Biochemist: The target is a putative pre-16S rRNA nuclease from the Parcubacteria group: MKLLGIDYGTKRIGFAMGDTDQKIAFPRDVVEGRAKAFDYVDRMVDNEGAQKIVIGIPMRHSGEEGELASEIRVFAKEITEKFGIDVVFQNEILSTKAIQQGTVTKDNIDAASAALILQSYLDSVK

The starting minibinder is: GYRARVALRDALSNPVYEKSQDATAQEVKELFEEHKALLDDEIRALMIQVKDEQGRRVAMLWAWYDDEDTLNVVEALSDEDGNVIAEIPLN

Backbone model:
């Protein structure tokens, strides 16, 4: 089963792909804005056979959800309504996304973050 | 030492290659450069997952071509929760 990983942000949205057979996540792309994100999801479902989406959802230290988490839940609901695809959340406590970079642009950090989110989910399944 | 898992994917995210082996930090660097050189129009992505002797993921190394055909290289040094804690010496 192929899975699409998402690191949602209000401006930039990072994407990764992985699968349940190999349980490996790979960064893919970063897009700007929700319209482009919906187009990207459409292509990954139609062209690469993504069957489930894993999206990161930040939790505060107390376990409370902030405004970003509410936006993520709205985005996930819209994805399910539009594409009929199952969406699961990967909880992140103390969600500080610090990644050491080699020779990449700033925008590609969000794709690597999506891959870490998806990899964490894949590590947790059977 | 470390346990290194090397994986390659094609343009449709299908498996091309996978191998796991014991490795020193220097051998991880060599594996990364060796397999990164295989990336082309058909082989689009490389991952090396590095685990310590306790099975904890201490690094993820990625190289991939994006939709704009730009080669991206990212090293994520992390604990098992994904928090960055150290650098693997790759220089």
């Amino acid at each position: 089963m192929k899975l699409l990983g998402i690191d949602y942000g209000t401006k930039r949205i990072g994407f990764a792909m992985g699968d349940t057979d190999q349980k490996i996540a790979f960064p893919r792309d970063v897009v700007e804005g929700r319209a482009k994100a919906f187009d990207y999801v459409d292509r990954m479902v139609d062209n690469e056979g993504a069957q489930k989406i894993v999206i990161g959802i930040p939790m505060r230290h107390s376990g409370e959800e902030g405004e970003l988490a509410s936006e993520i839940r709205v985005f996930a609901k819209e994805i399910t309504e539009k594409f009929g695809i199952d969406v699961v959340f990967q909880n992140e406590i103390l969600s500080t996304k610090a990644i050491q970079q080699g020779t990449v642009t700033k925008d590609n950090i969000d794709a690597a973050s999506a891959a870490l989110i998806l990899q964490s989910y894949l590590d947790s399944v059977k | 030492g470390y346990r290194a898992r090397v994986a390659l994917r094609d343009a449709l995210s299908n498996p091309v290659y996978e191998k796991s082996q014991d490795a020193t930090a220097q051998e991880v660097k060599e594996l990364f450069e060796e397999h990164k050189a295989l990336l082309d129009d058909e082989i689009r992505a490389l991952m090396i997952q590095v685990k310590d002797e306790q099975g904890r993921r201490v690094a993820m190394l990625w190289a991939w071509y994006d939709d704009e055909d730009t080669l991206n290289v990212v090293e994520a040094l992390s604990d098992e929760d994904g928090n960055v804690i150290a650098e693997i010496p790759l220089n």

All structures and binding effects here are computed predictions, not measurements.

Does p.Ala7Val/p.Leu12Lys make a better or a worse binder? Binder Ala7, on strand 1, grazes target Ile24 and Phe26, while loop residue Leu12 hydrogen-bonds through its backbone to target Lys2.

Structural biologist: A worse binder, as modelled. Lys12 keeps the backbone bond and Val7 only brushes target Ile24. Binder Ser13 loses its hydrogen bond to target Arg28, which may contribute.

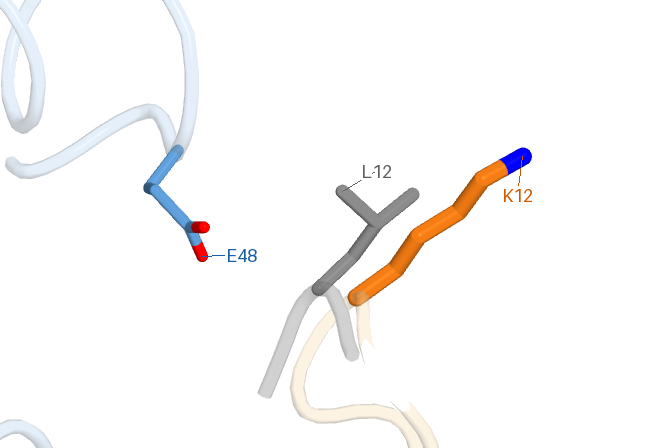
The p.Leu12Lys edit, with the old side chain gray, the new one orange and target Glu48 blue. The close-ups each come from a single predicted structure, whose polar contacts are dashed; a bond that most other predictions lack is treated as absent in the text.

Biochemist: Good or bad for binding: p.Glu18Asp/p.Ser78Val? Glu18, on strand 2, skims target Gln22 and Ile24; Ser78, on strand 5, has no stable partner.

Structural biologist: Good, by prediction, so both enter the parent sequence, our running best. Asp18 stays peripheral, while Val78 rests against target Ala98. That nonpolar contact may explain the gain, though neither edit is tested alone.

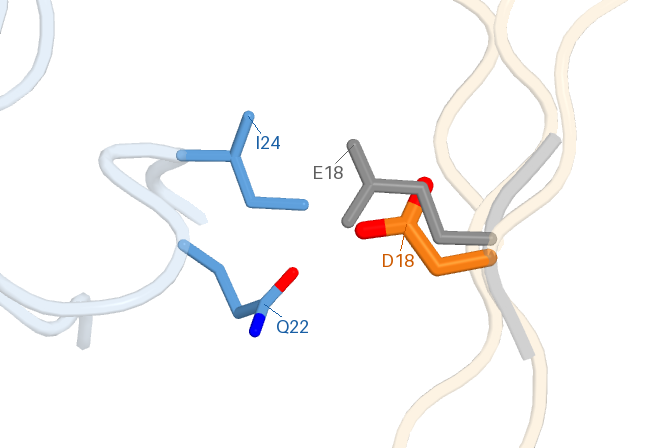
The p.Glu18Asp edit beside target Gln22 and Ile24.

Biochemist: Is p.Arg9Met/p.Val73Leu expected to enhance or reduce affinity? Arg9, on strand 1, forms a salt bridge with target Asp19 and lies against Ile24 and Phe26. Val73, on strand 5, grazes target Thr103 and Val104.

Structural biologist: Expected to do neither, so the parent sequence stands. Met9 keeps only target Phe26, and Leu73 has no lasting contact. The binder shifts, and new packing against target Gln22 and Ile24 perhaps offsets the lost bridge.

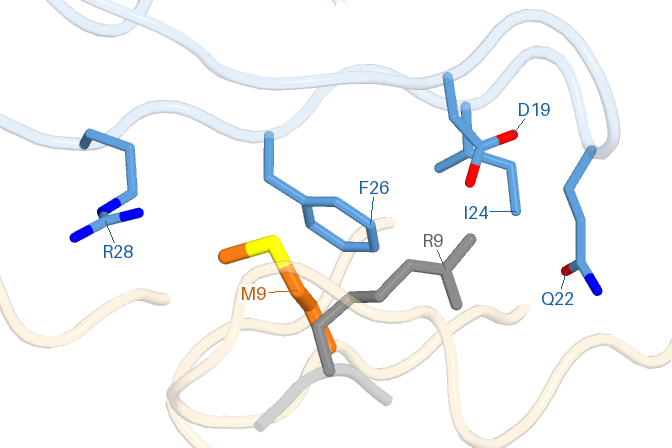
The p.Arg9Met edit with target Asp19, Ile24 and Phe26.

Biochemist: Is the binder better or worse with p.Ser13His? This loop serine hydrogen-bonds to target Arg28 and Glu48.

Structural biologist: Predicted to be worse. His13 trades those bonds for packing against target Met17, Gly18 and Phe26, and the binder also loses Arg9's salt bridge and Asn14's bond to target Lys2. The ring probably crowds a polar network.

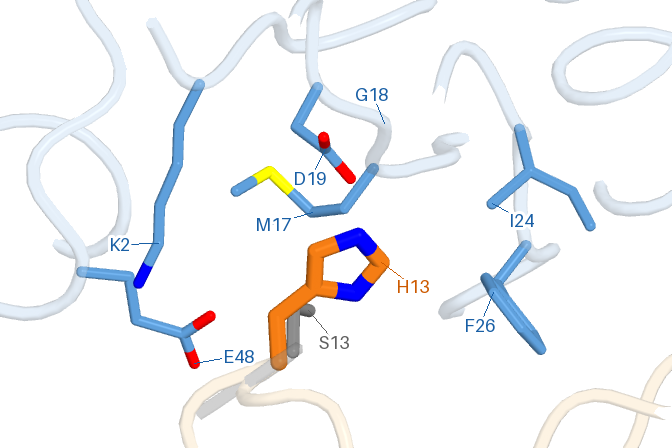
The p.Ser13His edit among target Met17, Gly18, Phe26 and Glu48.

Biochemist: Good or bad: p.Ser13Thr/p.Leu46Ile? That is the same serine, plus a strand 3 leucine that brushes target Phe26.

Structural biologist: Very bad, in the prediction. Ile46 still only brushes that ring, but Thr13 loses both hydrogen bonds, and binder Asn14 again releases target Lys2. Threonine's extra methyl may misplace the hydroxyl, although Ile46 could share the blame.

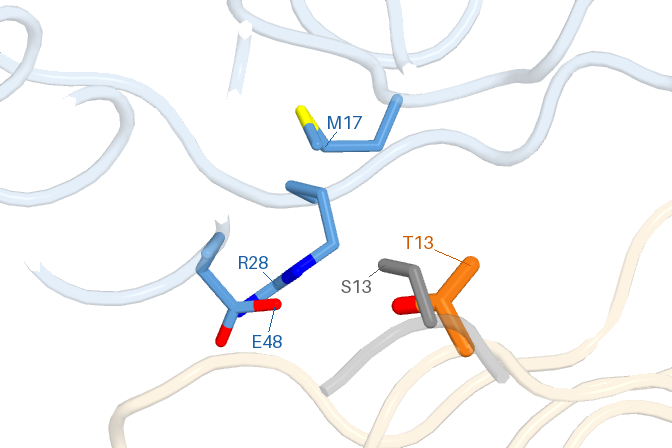
The p.Ser13Thr edit near target Met17, Arg28 and Glu48.

Biochemist: Should p.Arg9Tyr/p.Val74Thr raise or lower affinity? Arg9 bridges to target Asp19, and Val74, on strand 5, touches target Val104 and Ala112.

Structural biologist: It is expected to lower it sharply. Tyr9 lies against target Ile24 and Phe26 without the bridge, and Thr74 retains only target Ala112. Losing a charge pair while putting a hydroxyl into a nonpolar contact may be too costly.

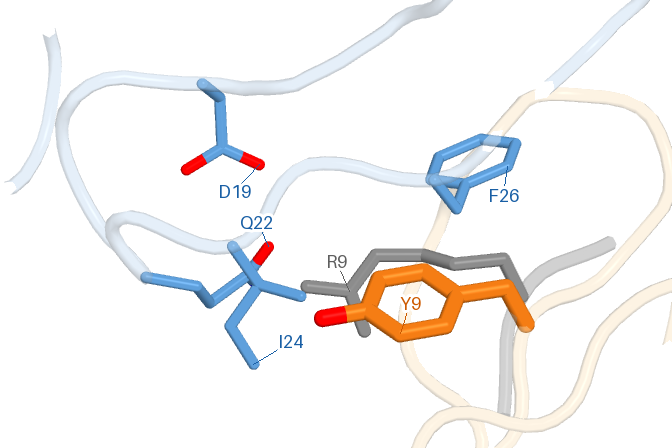
The p.Arg9Tyr edit with target Asp19, Ile24 and Phe26.

Biochemist: Could you assess whether p.Arg9Pro/p.Val78Leu makes a better or a worse binder? It replaces that bridging arginine and the valine against target Ala98.

Structural biologist: A far worse one, as computed. Pro9 keeps only target Phe26, and Leu78 finds no stable partner. Proline lacks a backbone amide hydrogen and may distort strand 1, but its effect cannot be separated from leucine's.

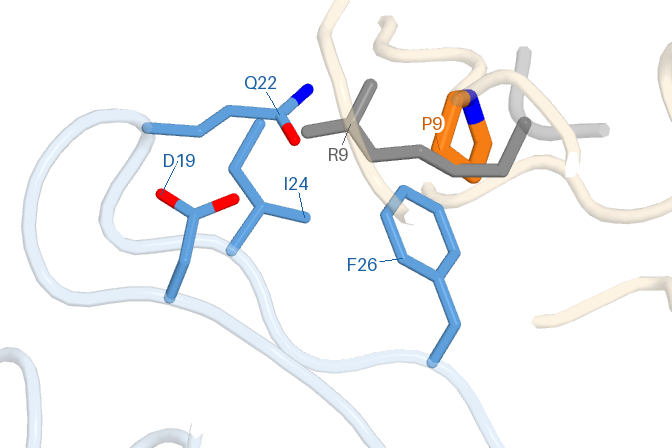
The p.Arg9Pro edit with target Asp19, Ile24 and Phe26.

Biochemist: Good or bad for binding: p.Glu87Ile? Glu87, on strand 6, makes no consistent target contact.

Structural biologist: Predicted to be good, and it joins the parent sequence. Ile87 nestles against target Ala98, Ser113 and Leu116, while binder Val84 gains target Leu94 and Leu116. This largely nonpolar, helical surface probably suits a hydrocarbon better than a carboxylate.

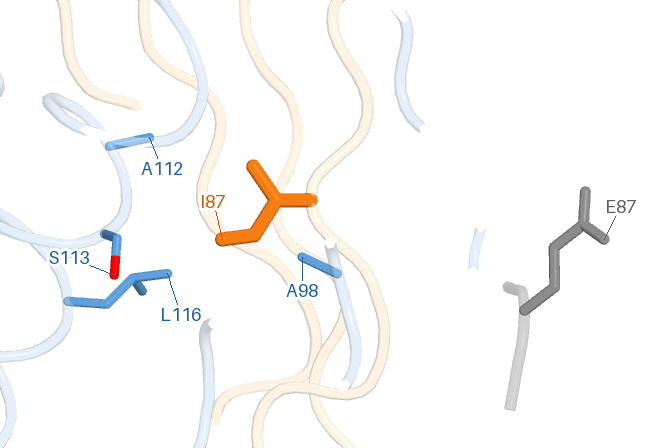
The p.Glu87Ile edit, with the old binder overlaid on the new pose, near target Ala98, Ser113 and Leu116.

Biochemist: Is p.Asp67Val/p.Asn72Ile expected to be affinity-enhancing or affinity-reducing? Loop residue Asp67 sits against the target's like-charged Asp29; Asn72, on strand 5, touches target Asn108.

Structural biologist: Expected to be strongly reducing. Val67 makes a backbone hydrogen bond to target Asp29, and Ile72 still meets target Asn108. Binder Trp62 loses target Phe26, but with repulsion relieved, the contacts hardly explain so large a drop.

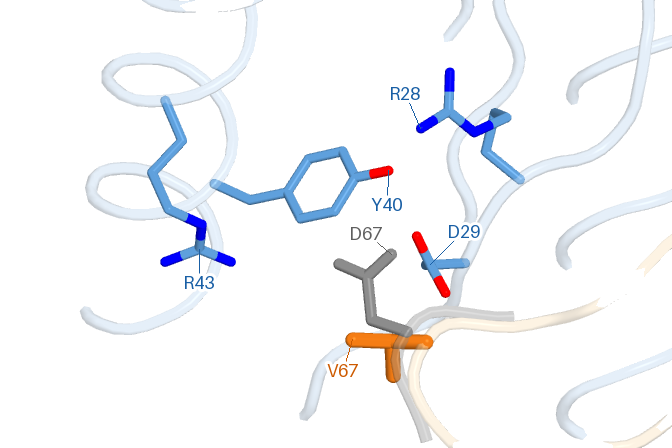
The p.Asp67Val edit near target Asp29 and Tyr40.

Biochemist: A better or a worse binder with p.Met60Ser/p.Pro89Leu? Met60, on strand 4, skims target Gln119; Pro89, on strand 6, leans on target Thr103.

Structural biologist: Worse, as modelled. Ser60 has no lasting contact, Leu89 meets target Val104 instead, and binder Val84 loses target Leu94. Replacing the rigid proline may unsettle this edge, though both edits could matter.

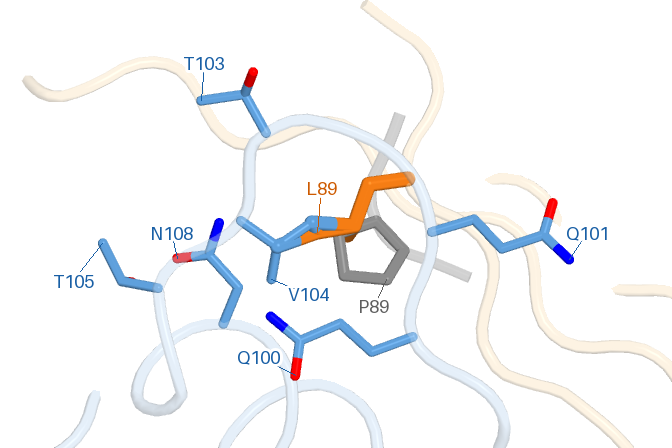
The p.Pro89Leu edit beside target Thr103 and Val104.

Biochemist: Good or bad: p.Glu68Asn/p.Ala76Met? Loop residue Glu68 lies near target Asp29, and Ala76, on strand 5, touches target Leu116.

Structural biologist: Neither, by prediction, so they are not kept. Asn68 removes a like-charge pairing but gains no partner, and Met76 meets the same leucine, suggesting alanine suffices.

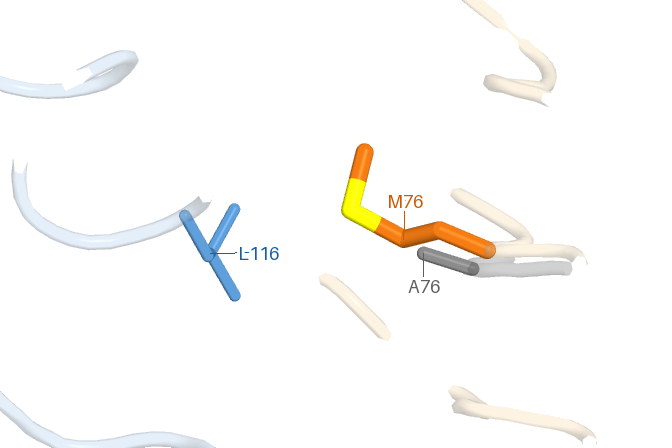
The p.Ala76Met edit beside target Leu116.

Biochemist: Should p.Pro89His alone enhance or reduce affinity? This is again the proline against target Thr103.

Structural biologist: It is expected to reduce it. His89 only grazes target Thr103, Val104 and Asn108. This step isolates the position, and suggests that proline's compact, rigid ring fits better.

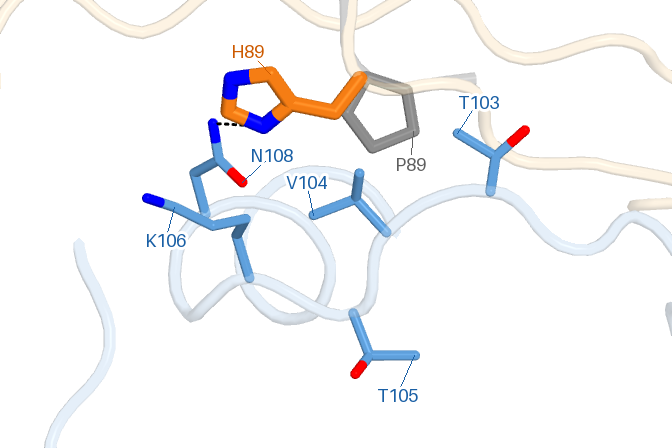
The p.Pro89His edit near target Thr103, Val104 and Asn108.

Biochemist: Does p.Met47Val/p.Arg57Gln give a better or a worse binder? Met47, on strand 3, covers target Ile24 and Phe26; loop residue Arg57 forms a salt bridge with target Asp123.

Structural biologist: Neither; predicted binding stays comparable, and the parent sequence is unchanged. Val47 keeps both contacts, while Gln57 gives up the bridge, which may therefore contribute little.

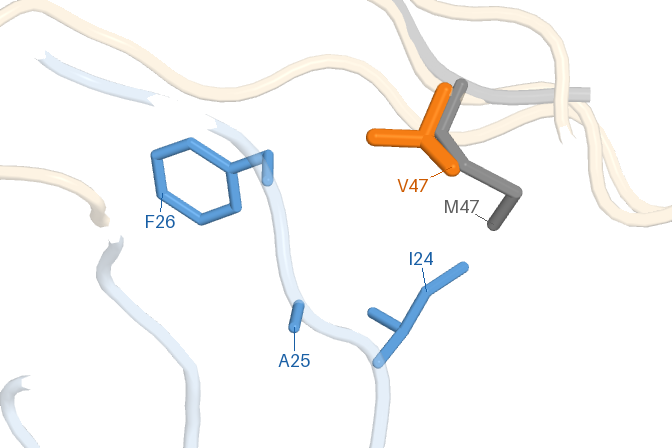
The p.Met47Val edit with target Ile24, Ala25 and Phe26.

Biochemist: Good or bad for binding: p.Ala7Leu/p.Leu12Lys? Ala7 skims target Ile24 and Phe26; Leu12 bonds to target Lys2 and now touches Glu48.

Structural biologist: Neither good nor bad, as computed, and neither is kept. Leu7 reaches target Ile24, while Lys12 retains only the backbone bond. Leucine's packing may offset a cost of lysine as valine did not, though the parent sequence has changed since that step.

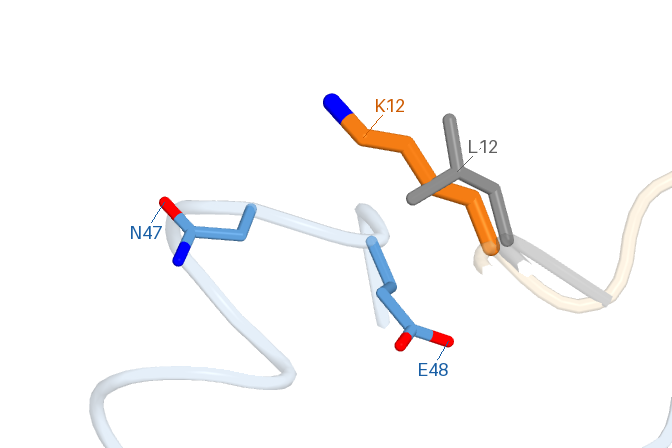
The p.Leu12Lys edit near target Asn47 and Glu48.

Biochemist: Is p.Ala86Ser/p.Ile87Phe expected to raise or lower affinity? On strand 6, Ala86 brushes target Gln101, and Ile87 sits against target Ala98, Ser113 and Leu116.

Structural biologist: Expected to lower it. Ser86 grazes target Ala98, while Phe87 meets target Ile109, Ala112, Ser113 and Leu116. Binder Val84 loses target Leu94, so the larger ring may disturb neighbouring packing, though it is not tested alone.

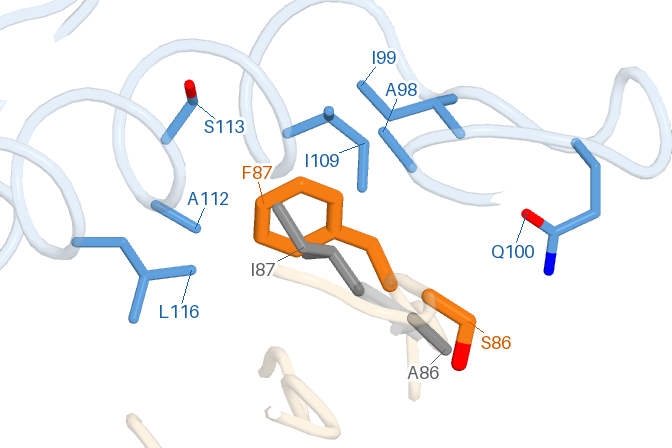
The p.Ala86Ser/p.Ile87Phe edits among target Ala98, Ile109, Ser113 and Leu116.

Biochemist: Better or worse with p.Ala45Phe/p.Trp62Met? Ala45, on strand 3, touches target Phe26. Trp62, on strand 4, hydrogen-bonds to the target's Ala25 backbone and contacts its Phe26, Pro27, Ala112, Ala115 and Leu116.

Structural biologist: Neither; it is modelled as comparable, so the parent sequence stays. Met62 keeps only target Pro27 and Ala112. However, Phe45 spans target Phe26 and Arg28, and binder Gln49 and Met60 engage target Gln119, possibly compensating.

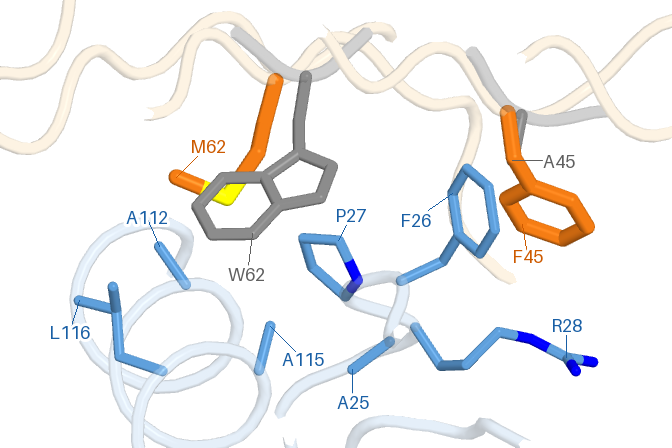
The p.Ala45Phe/p.Trp62Met edits with target Phe26, Pro27, Arg28 and Ala112.

Biochemist: Is p.Arg9Phe/p.Pro89Ala expected to enhance or reduce affinity? Arg9 pairs with target Asp19 and lies against target Ile24 and Phe26, while Pro89 rests on target Thr103.

Structural biologist: Expected to reduce it. Phe9 keeps both nonpolar contacts but loses the salt bridge, and Ala89 meets target Val104 instead. Binder Met47 loses target Phe26, as it does with Tyr9, so an aromatic ring here may crowd it. Losing the proline could also contribute.

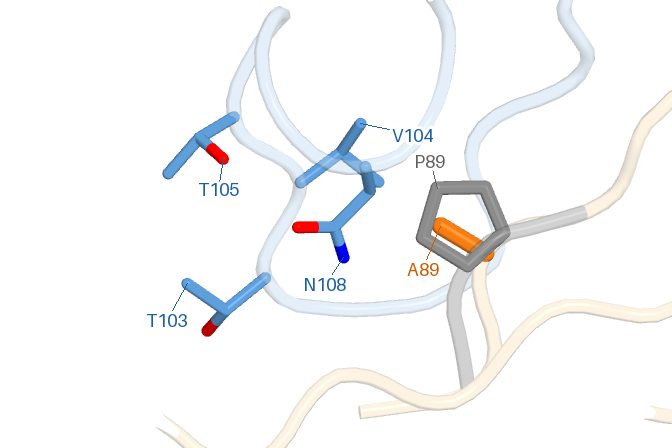
The p.Pro89Ala edit near target Thr103, Val104 and Asn108.

Biochemist: Good or bad for binding: p.Met47Ala/p.Asp67Met? Met47 covers target Ile24 and Phe26, and Asp67 still faces target Asp29.

Structural biologist: Good, in the prediction, and both are kept. Ala47 preserves both contacts. Met67 lies against target Asp29 and Tyr40, with a backbone hydrogen bond to that aspartate. Valine also removes the charge, in a pair that fares badly, so reaching the tyrosine may matter, but the accompanying edits prevent assigning credit.

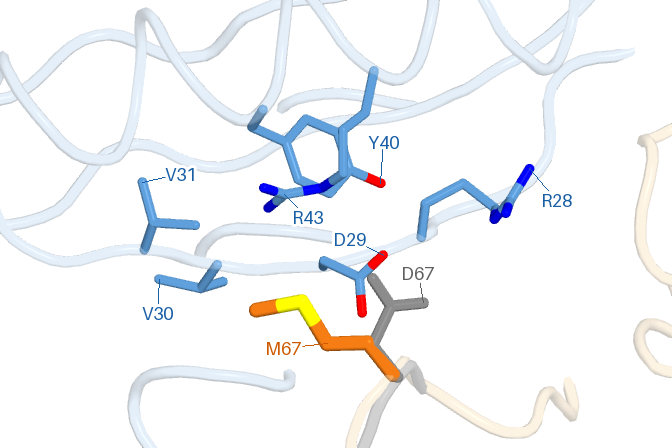
The p.Asp67Met edit near target Asp29, Val31 and Tyr40.

Biochemist: Which design ranks best overall?

Structural biologist: The one carrying p.Glu18Asp/p.Met47Ala/p.Asp67Met/p.Ser78Val/p.Glu87Ile, which has a confidently modelled interface and is predicted to be far better than the start: GYRARVALRDALSNPVYDKSQDATAQEVKELFEEHKALLDDEIRALAIQVKDEQGRRVAMLWAWYDMEDTLNVVEALVDEDGNVIAIIPLN

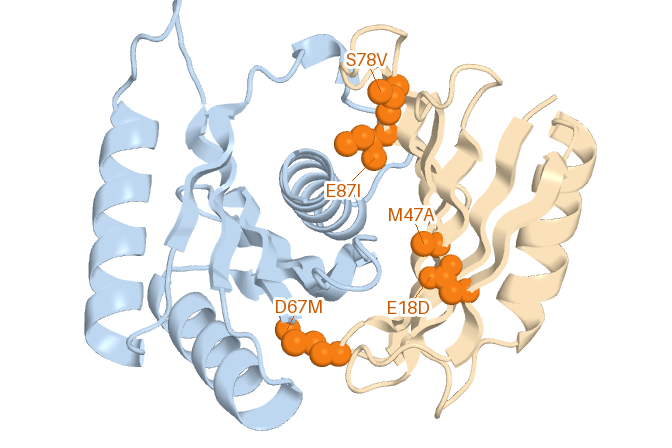
The final complex, with the target pale blue, the binder pale orange and the side chains that differ from the start as orange spheres.

Biochemist: What does this target want from a binder?

Structural biologist: The predictions favor nonpolar cover over target Ile24, Phe26 and Pro27 and the helical surface around Leu116. Binder Trp62 and Trp64 supply much of it, although Trp62 can give way to methionine alongside Phe45. Alanine suffices at binder positions 47 and 76, while 87 prefers isoleucine to glutamate. Beside target Asp29, the favored design has a long, uncharged side chain at 67 that reaches target Tyr40.

They also favor keeping the binder's polar network: Arg9 against target Asp19, and a small serine at 13 bonding to target Arg28 and Glu48. Proline is preferred at 89. They argue against larger residues at 13 and, less certainly because the edits come in pairs, against aromatics or proline at 9 and phenylalanine at 87.